Q: How does a binder cover a surface that mixes greasy helical side chains, charged groups and a strand edge offering backbone hydrogen bonds? That is the problem at this site on a microsporidian bis(5'-adenosyl)-triphosphatase.

The target is: MKFGHIDIPEGHVVVKTANSFVFVNIRPFLRYHLLISPIRITKTLRDMTEAETADLFNTGKVCMKALEFYAKDFTMTLQDGEAAGQTVPHVHIHLIPRLPNDLKVNNDIYRKGALECNYDDDDRVRLNRSFEEMSKEASYLREKFLPYFQQDQFK

The starting 73-residue minibinder is: MESIKEFLKRLLRLLRRIFGDNGEYYVYYDDDDYYYVYYIFYDDDGDYYWLVTMFATKDGSLHIVIHQYRRKK

A model of the two together, with the target as the first chain:
Amino acid sequence: MKFGHIDIPEGHVVVKTANSFVFVNIRPFLRYHLLISPIRITKTLRDMTEAETADLFNTGKVCMKALEFYAKDFTMTLQDGEAAGQTVPHVHIHLIPRLPNDLKVNNDIYRKGALECNYDDDDRVRLNRSFEEMSKEASYLREKFLPYFQQDQFK
Amino acid sequence: MESIKEFLKRLLRLLRRIFGDNGEYYVYYDDDDYYYVYYIFYDDDGDYYWLVTMFATKDGSLHIVIHQYRRKK
Repeated sequence: MKFGHIDIPEGHVVVKTANSFVFVNIRPFLRYHLLISPIRITKTLRDMTEAETADLFNTGKVCMKALEFYAKDFTMTLQDGEAAGQTVPHVHIHLIPRLPNDLKVNNDIYRKGALECNYDDDDRVRLNRSFEEMSKEASYLREKFLPYFQQDQFK
Repeated sequence: MESIKEFLKRLLRLLRRIFGDNGEYYVYYDDDDYYYVYYIFYDDDGDYYWLVTMFATKDGSLHIVIHQYRRKK
């Protein structure tokens, strides 16, 4: 799968719908911080069809239901355009499960670009997760998600 | 050509189809450079609600935040 110019290994994809895919994050902000993007590389929401947009947000809603084993509260955020903090030029939703008292400063999650990572940057401040760790998480979540996405069989 | 205001209205209608049509509350602000949308959706089963905030600039940059919270029974 492509996320902008970045190749996302199949082993890091949790689920694929008709128009969207869900994948694990190389630098999660909190545990199970997922990314959701349209399959077509669209730069802004305005470039997306209505069907693509509906699928994107519906996928997010279904993901929140699939993650109920872990959390009851969720933050979904989308920053569309460079001025809003988008770093990869491909529409994407950050889906973040929330637990009580999970952040020392609750507003940190809302700062411009706080959830974005530059896949090309040297990670001297924070370490990227290993390929294998990401693959294990994706495989685990894929099993958990299966009952919630199975009826559509991804087309 | 679709204006940013028309796009936000269309996006909000789409979100209502996805998150539900119950218990709505919203505020629109329109100034020279910015649009703000605040909206609450209630789950049909009463288990959750979603607080939606949209902030848009006239040049088309958009920030959307959706919080899901569990409702008290």

A: It sets its first helix against the target's helices and pairs its fourth strand with that edge. All structures and outcomes here are computed predictions about the interface, not measurements. Each round mutates the parent, the best binder so far, and is compared with it.

Q: The first round is Leu11Phe, Ile18Leu and Leu62Phe. Leu11 grazes target Leu45, Thr53 and Phe57; Ile18 rests on target Ala54, Phe57, Asn58 and Lys61; Leu62 pairs backbones with target Asp80. Is the variant a weaker or stronger partner?

A: Much weaker, by prediction. Both phenylalanines add packing, but Leu18 stops packing against target Asn58 and Lys61. Shape may matter more here than added bulk.

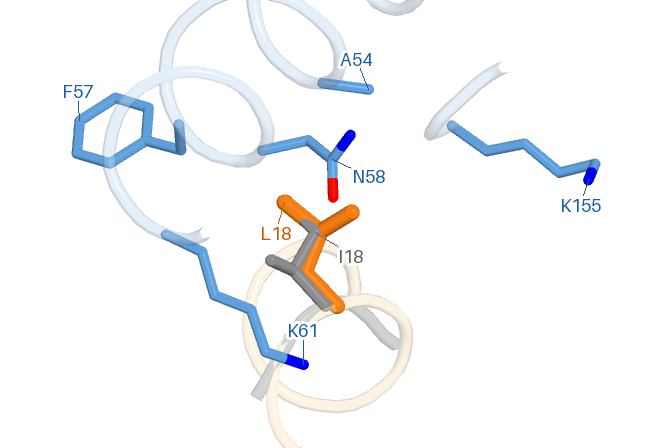
Ile18Leu beside target Ala54, Phe57, Asn58 and Lys61, with the old side chain gray, the new orange and target residues blue. Only one of the repeated predictions is pictured each time, with dashes for its possible hydrogen bonds; the description keeps to bonds found in a majority of the models.

Q: Suppose Leu11Phe and Ile18Leu come with Glu2Arg instead. Glu2's backbone hydrogen-bonds to target Arg46. What happens to binding?

A: Predicted binding decreases sharply. Arg2 only brushes target Arg46, and Leu18 loses the same packing. Suspicion falls on the shared pair, though neither mutation is isolated.

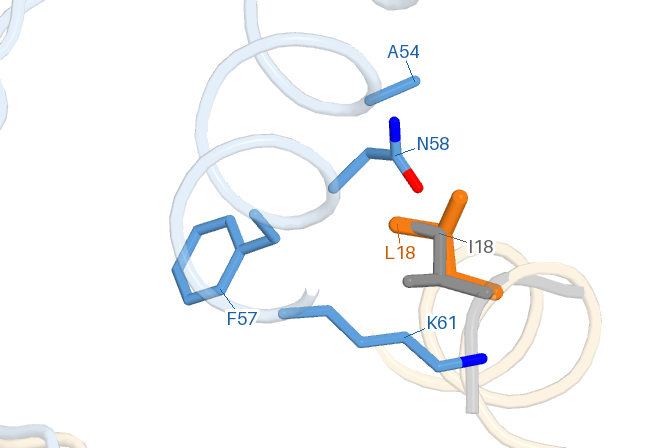
Ile18Leu with target Ala54, Phe57, Asn58 and Lys61.

Q: Binder Phe19, like Ile18, leans on target Lys61. Do Ile18Gln and Phe19Gln lose or gain affinity?

A: They lose much of the predicted affinity, and no reliable bound arrangement emerges. Polar amides probably suit neither target Phe57's ring nor Lys61's hydrocarbon stem.

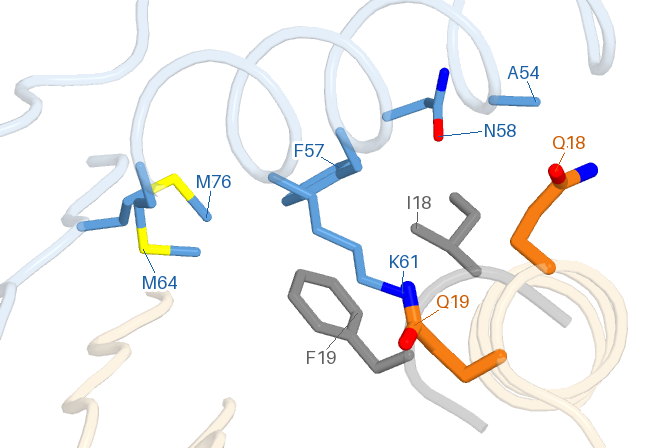
Ile18Gln and Phe19Gln overlaid on the parent's pose, near target Phe57, Lys61 and Met64.

Q: Ser61 skims target Asp80, Ala83 and Ala84. Arg70 lies against target Lys72 and bonds through its backbone to target Asp73. Do Ser61Asn and Arg70Gly improve, impair or maintain binding?

A: They improve predicted binding, making this the new parent. Gly70 keeps the backbone bond, Asn61 makes only light contacts, and binder Ile4, Leu62 and Ile64 gain packing. Removing a positive charge beside target Lys72 plausibly helps, though Asn61 may contribute.

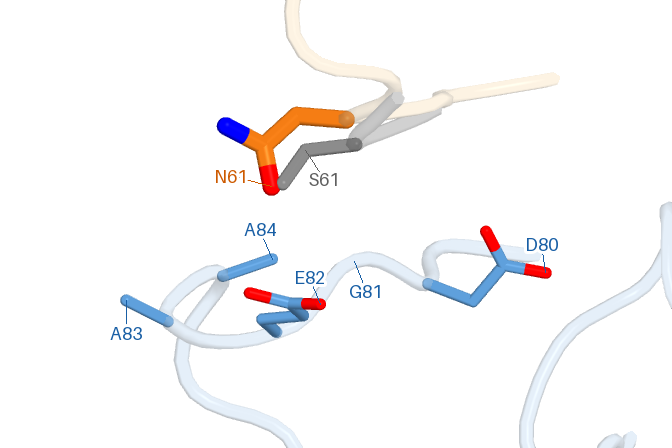
Ser61Asn beside target Asp80 through Ala84.

Q: Is binding gained or reduced with Tyr69Arg and Gly70Pro? Tyr69 grazes target Lys72 and Asp73, while Gly70 holds that backbone bond.

A: Greatly reduced, in the model. The bond to target Asp73 disappears, perhaps because proline lacks an amide hydrogen and constrains the strand. Arg69 also brings positive charge back nearby.

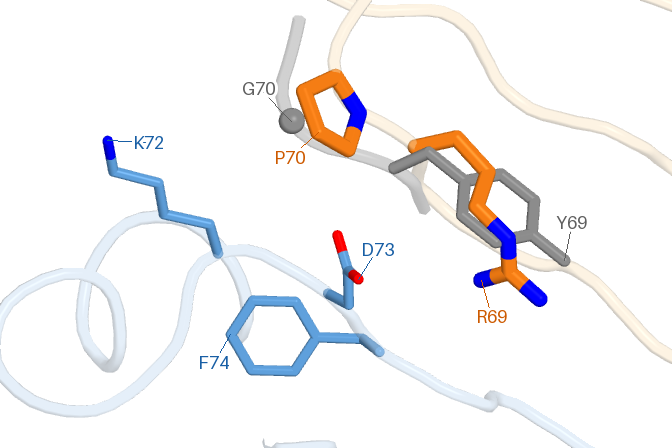
Gly70Pro and Tyr69Arg with target Lys72, Asp73 and Phe74.

Q: Next come Asn61Lys, Leu62His and Gln68Asp. Asn61 skims target Asp80 through Ala84, and Leu62 meets target Leu45 and Asp80. Gln68 rests on target Met64 and Phe74, bonding to the Lys72 and Phe74 backbones. Weaker or stronger?

A: Far weaker, the prediction says. Lys61 on the binder finds no lasting partner, and His62 and Asp68 lose their backbone pairing. The strand seems to loosen at both ends.

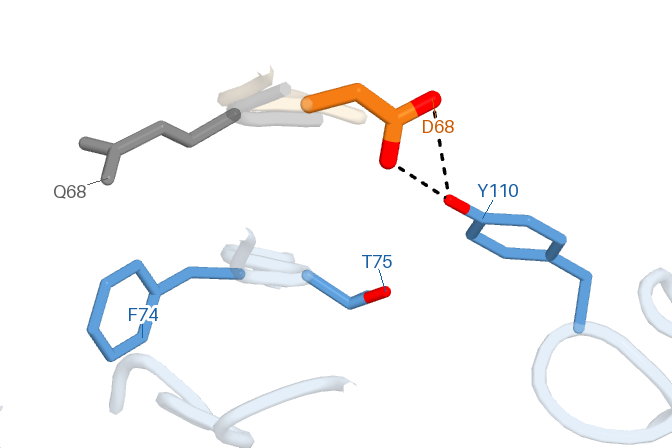
Gln68Asp near target Phe74, Thr75 and Tyr110, with the parent overlaid on the new pose.

Q: What happens with Glu24Ser, His67Asn and Gly70Asp? Glu24 has no stable target contact, His67 hydrogen-bonds to target Thr75 and Tyr110, and Gly70 to target Asp73.

A: Predicted binding increases, and all three carry forward. Asn67 keeps both hydrogen bonds, Asp70 settles against target Lys72, and Ser24 stays uninvolved. Binder Lys73 gains a salt bridge to target Asp73, and binder His63 a hydrogen bond to target Gln79. Better charge matching may explain it, but no single mutation can take the credit.

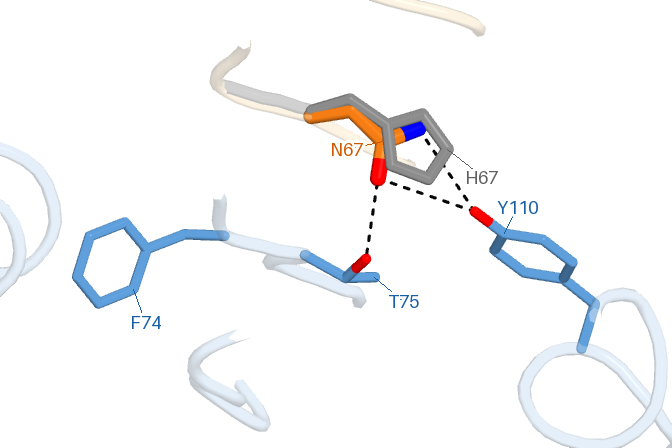
His67Asn with target Phe74, Thr75 and Tyr110.

Q: Val65 rests on target Tyr110, with Asn61 and Gln68 placed as before. Do Asn61Asp, Val65Ile and Gln68Lys lose or gain affinity?

A: They lose predicted affinity. Asp61 and Ile65 add packing, and Lys68 forms a salt bridge with target Glu68, but the bond to target Lys72's backbone goes. The new bridge may not repay that loss.

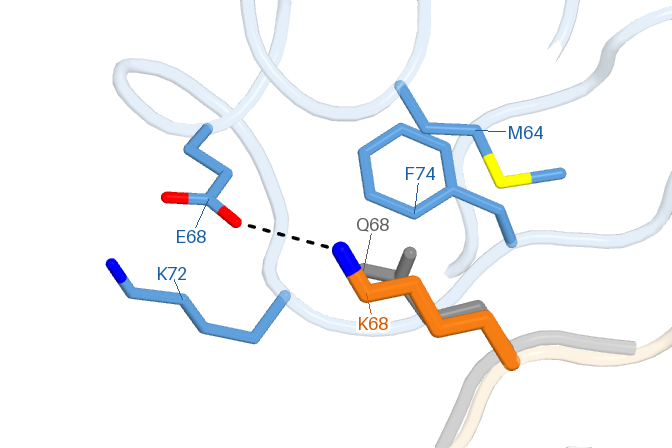
Gln68Lys among target Met64, Glu68, Lys72 and Phe74.

Q: Estimate the effect of Ile18Leu with Ile64Gln. Ile18 covers the patch around target Phe57, and Ile64's backbone bonds to target Thr77 and Leu78.

A: They are expected to impair binding severely, with no trustworthy placement of the binder. Ile18Leu is already suspect, and Gln64 may put a polar group in greasy surroundings.

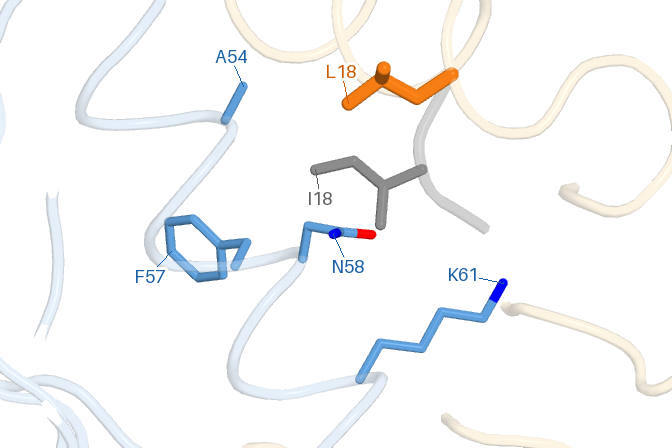
Ile18Leu overlaid on the parent's pose, against target Ala54, Phe57, Asn58 and Lys61.

Q: Is binding gained or reduced with Glu2Lys, Leu15Asp and Asp70Glu? The old residues touch target Arg46, Phe57, and Lys72 plus Asp73, respectively.

A: Heavily reduced in the prediction, which settles on no convincing complex. Burying Asp15's charge against an aromatic ring is the likeliest cost.

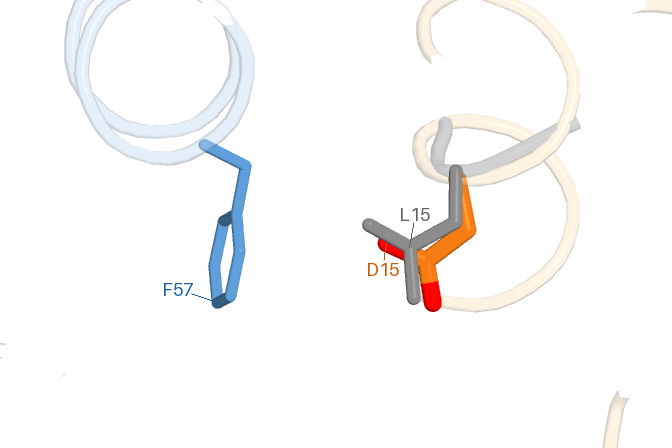
Leu15Asp overlaid on the parent's pose, beside target Phe57.

Q: Take Phe19Tyr, Val65Thr and Asp70Phe, at positions resting on target Lys61, Tyr110 and Lys72. A weaker or stronger partner?

A: Apparently neither, as modelled, so the parent stays. All three contacts persist and Thr65 adds a hydrogen bond to target Thr77, while binder Lys73 loses its salt bridge. Gains and losses may cancel, and an acid at position 70 seems dispensable.

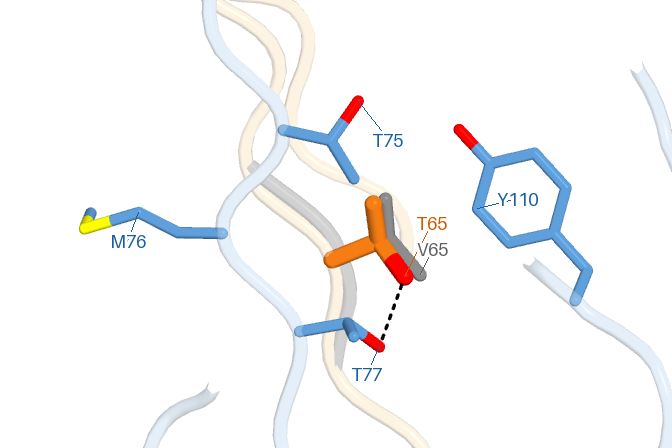
Val65Thr with target Thr75, Met76, Thr77 and Tyr110.

Q: What happens with Ile64Phe, Asp70Gln and Lys73Val? Ile64 pairs with target Leu78, Asp70 meets target Lys72, and Lys73 bridges to target Asp73.

A: Computed binding decreases. Phe64 gains packing on target Phe57 and Leu78, but the salt bridge vanishes and binder Ile4 and Leu62 lose packing. The ring may crowd its neighbours, or the lost charges may matter.

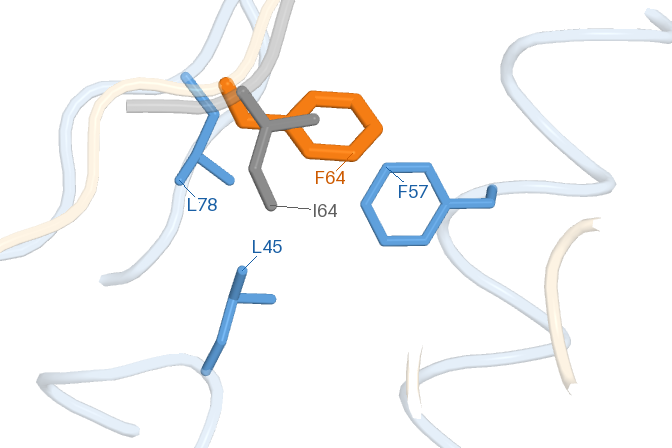
Ile64Phe among target Leu45, Phe57 and Leu78.

Q: Phe19 leans on target Lys61, and Ile66 on target Phe57 and Met76. Do Phe19Ile and Ile66Val lose or gain affinity?

A: The predicted loss is large. Ile19 hardly reaches target Lys61, and Val66 keeps target Met76 but lets go of Phe57. The smaller side chains probably underfill the interface.

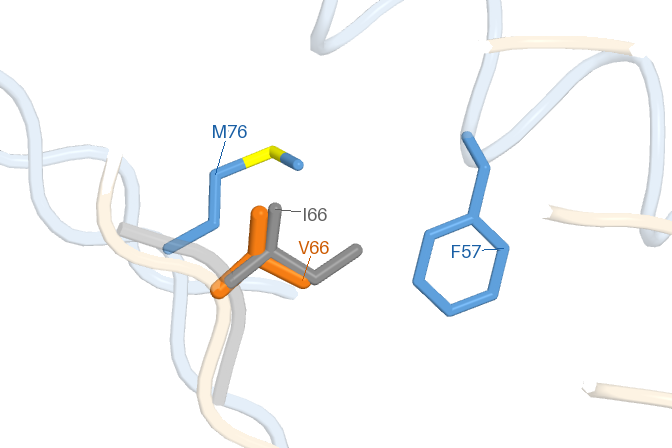
Ile66Val beside target Phe57 and Met76.

Q: Do Ile4Ala, Ile18His and Tyr48Pro improve, impair or maintain binding? Ile4 touches target Arg46, Ile18 covers its usual patch, and Tyr48 hydrogen-bonds to target Glu68 and touches Lys72.

A: They badly impair predicted binding, leaving the pose uncertain. Proline could disrupt the binder's third strand, and histidine may be too polar for position 18.

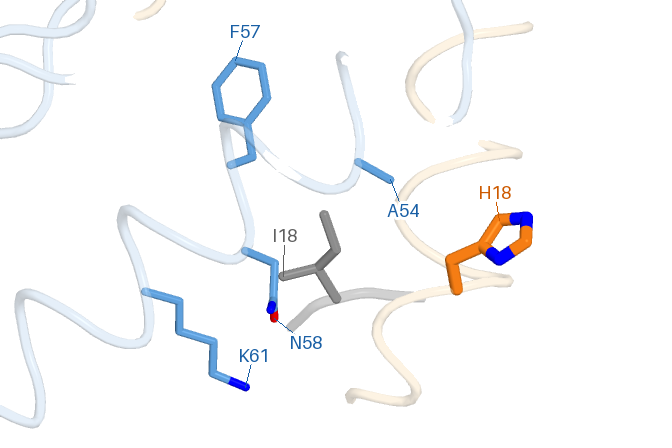
Ile18His overlaid on the parent's pose, near target Ala54, Phe57, Asn58 and Lys61.

Q: Is binding gained or reduced with Phe7Pro, Tyr48Phe and Gly60Ala? Phe7 covers target Leu45 and Arg46, Tyr48 bonds to target Glu68, and Gly60 grazes target Arg46 and Asp80.

A: Steeply reduced, by prediction, with no dependable contacts to explain why. Proline probably distorts the first helix, and Phe48 lacks tyrosine's hydrogen-bonding hydroxyl.

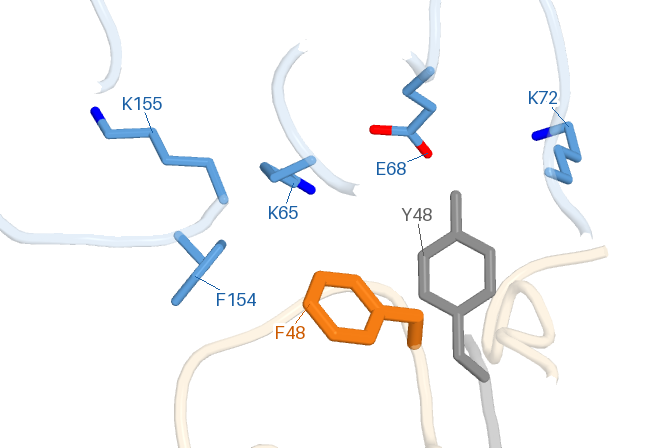
Tyr48Phe with target Lys65, Glu68 and Lys72.

Q: Ile64 bonds to target Thr77 and Leu78, and Val65 touches target Tyr110. Do Ile64Val and Val65Ile make a weaker or stronger partner?

A: Neither, it appears from the model, and the parent stays. Val64 keeps the Leu78 pairing and rests on target Phe57, while Ile65 still meets Tyr110. Both remain beta-branched, which presumably preserves the strand.

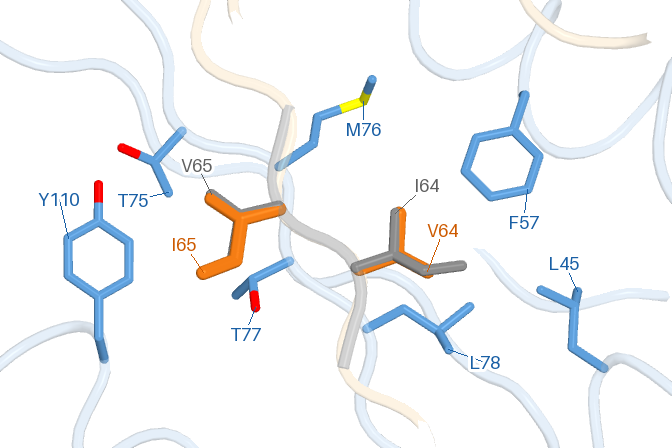
Ile64Val and Val65Ile with target Phe57, Thr77, Leu78 and Tyr110.

Q: What happens with Ile4Pro and Gln68Lys? Ile4 rests on target Arg46, and Gln68 contacts target Met64, Lys72 and Phe74.

A: Predicted binding decreases. Pro4 scarcely reaches target Arg46, and Lys68 again trades the bond to target Lys72's backbone for a bridge to target Glu68. That looks a poor exchange, although Gln68Lys never appears alone.

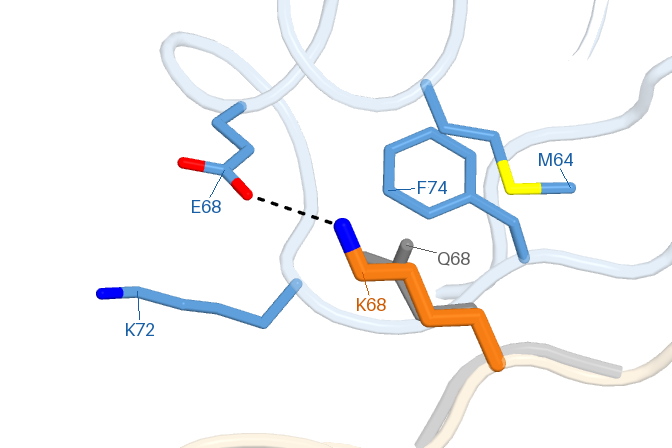
Gln68Lys with target Met64, Glu68, Lys72 and Phe74.

Q: Which design comes out best overall?

A: The round seven design, predicted to bind better than the start. It carries Glu24Ser, Ser61Asn, His67Asn and Arg70Asp, the last by way of glycine.

Its sequence is: MESIKEFLKRLLRLLRRIFGDNGSYYVYYDDDDYYYVYYIFYDDDGDYYWLVTMFATKDGNLHIVINQYDRKK

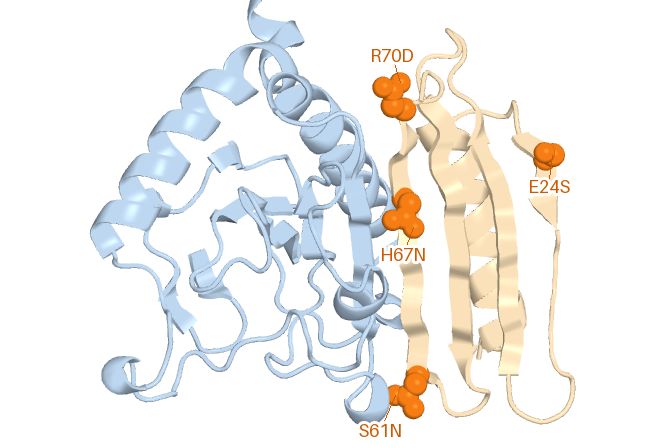
The final complex, with the target pale blue, the binder pale orange and side chains that differ from the start as orange spheres.

Q: So what does this target want from a binder?

A: The predictions favor a closely fitted hydrophobic face around target Phe57 and Lys61, supplied by binder Leu15, Ile18, Phe19 and Ile66, with binder Ile4 and Phe7 over target Arg46. They also favor intact backbone pairing through binder positions 62, 64, 66 and 68, with modest beta-branched side chains tolerated at 64 and 65.

Around that core they favor hydrogen-bonding groups, namely binder Tyr48, Asn67 and Gln68, and no positive charge at position 70 beside target Lys72. They disfavor polar or reshaped residues in the hydrophobic face, charge at binder position 68, and proline in the contacting helix or strands. Because the mutations always come in groups, each preference remains an inference.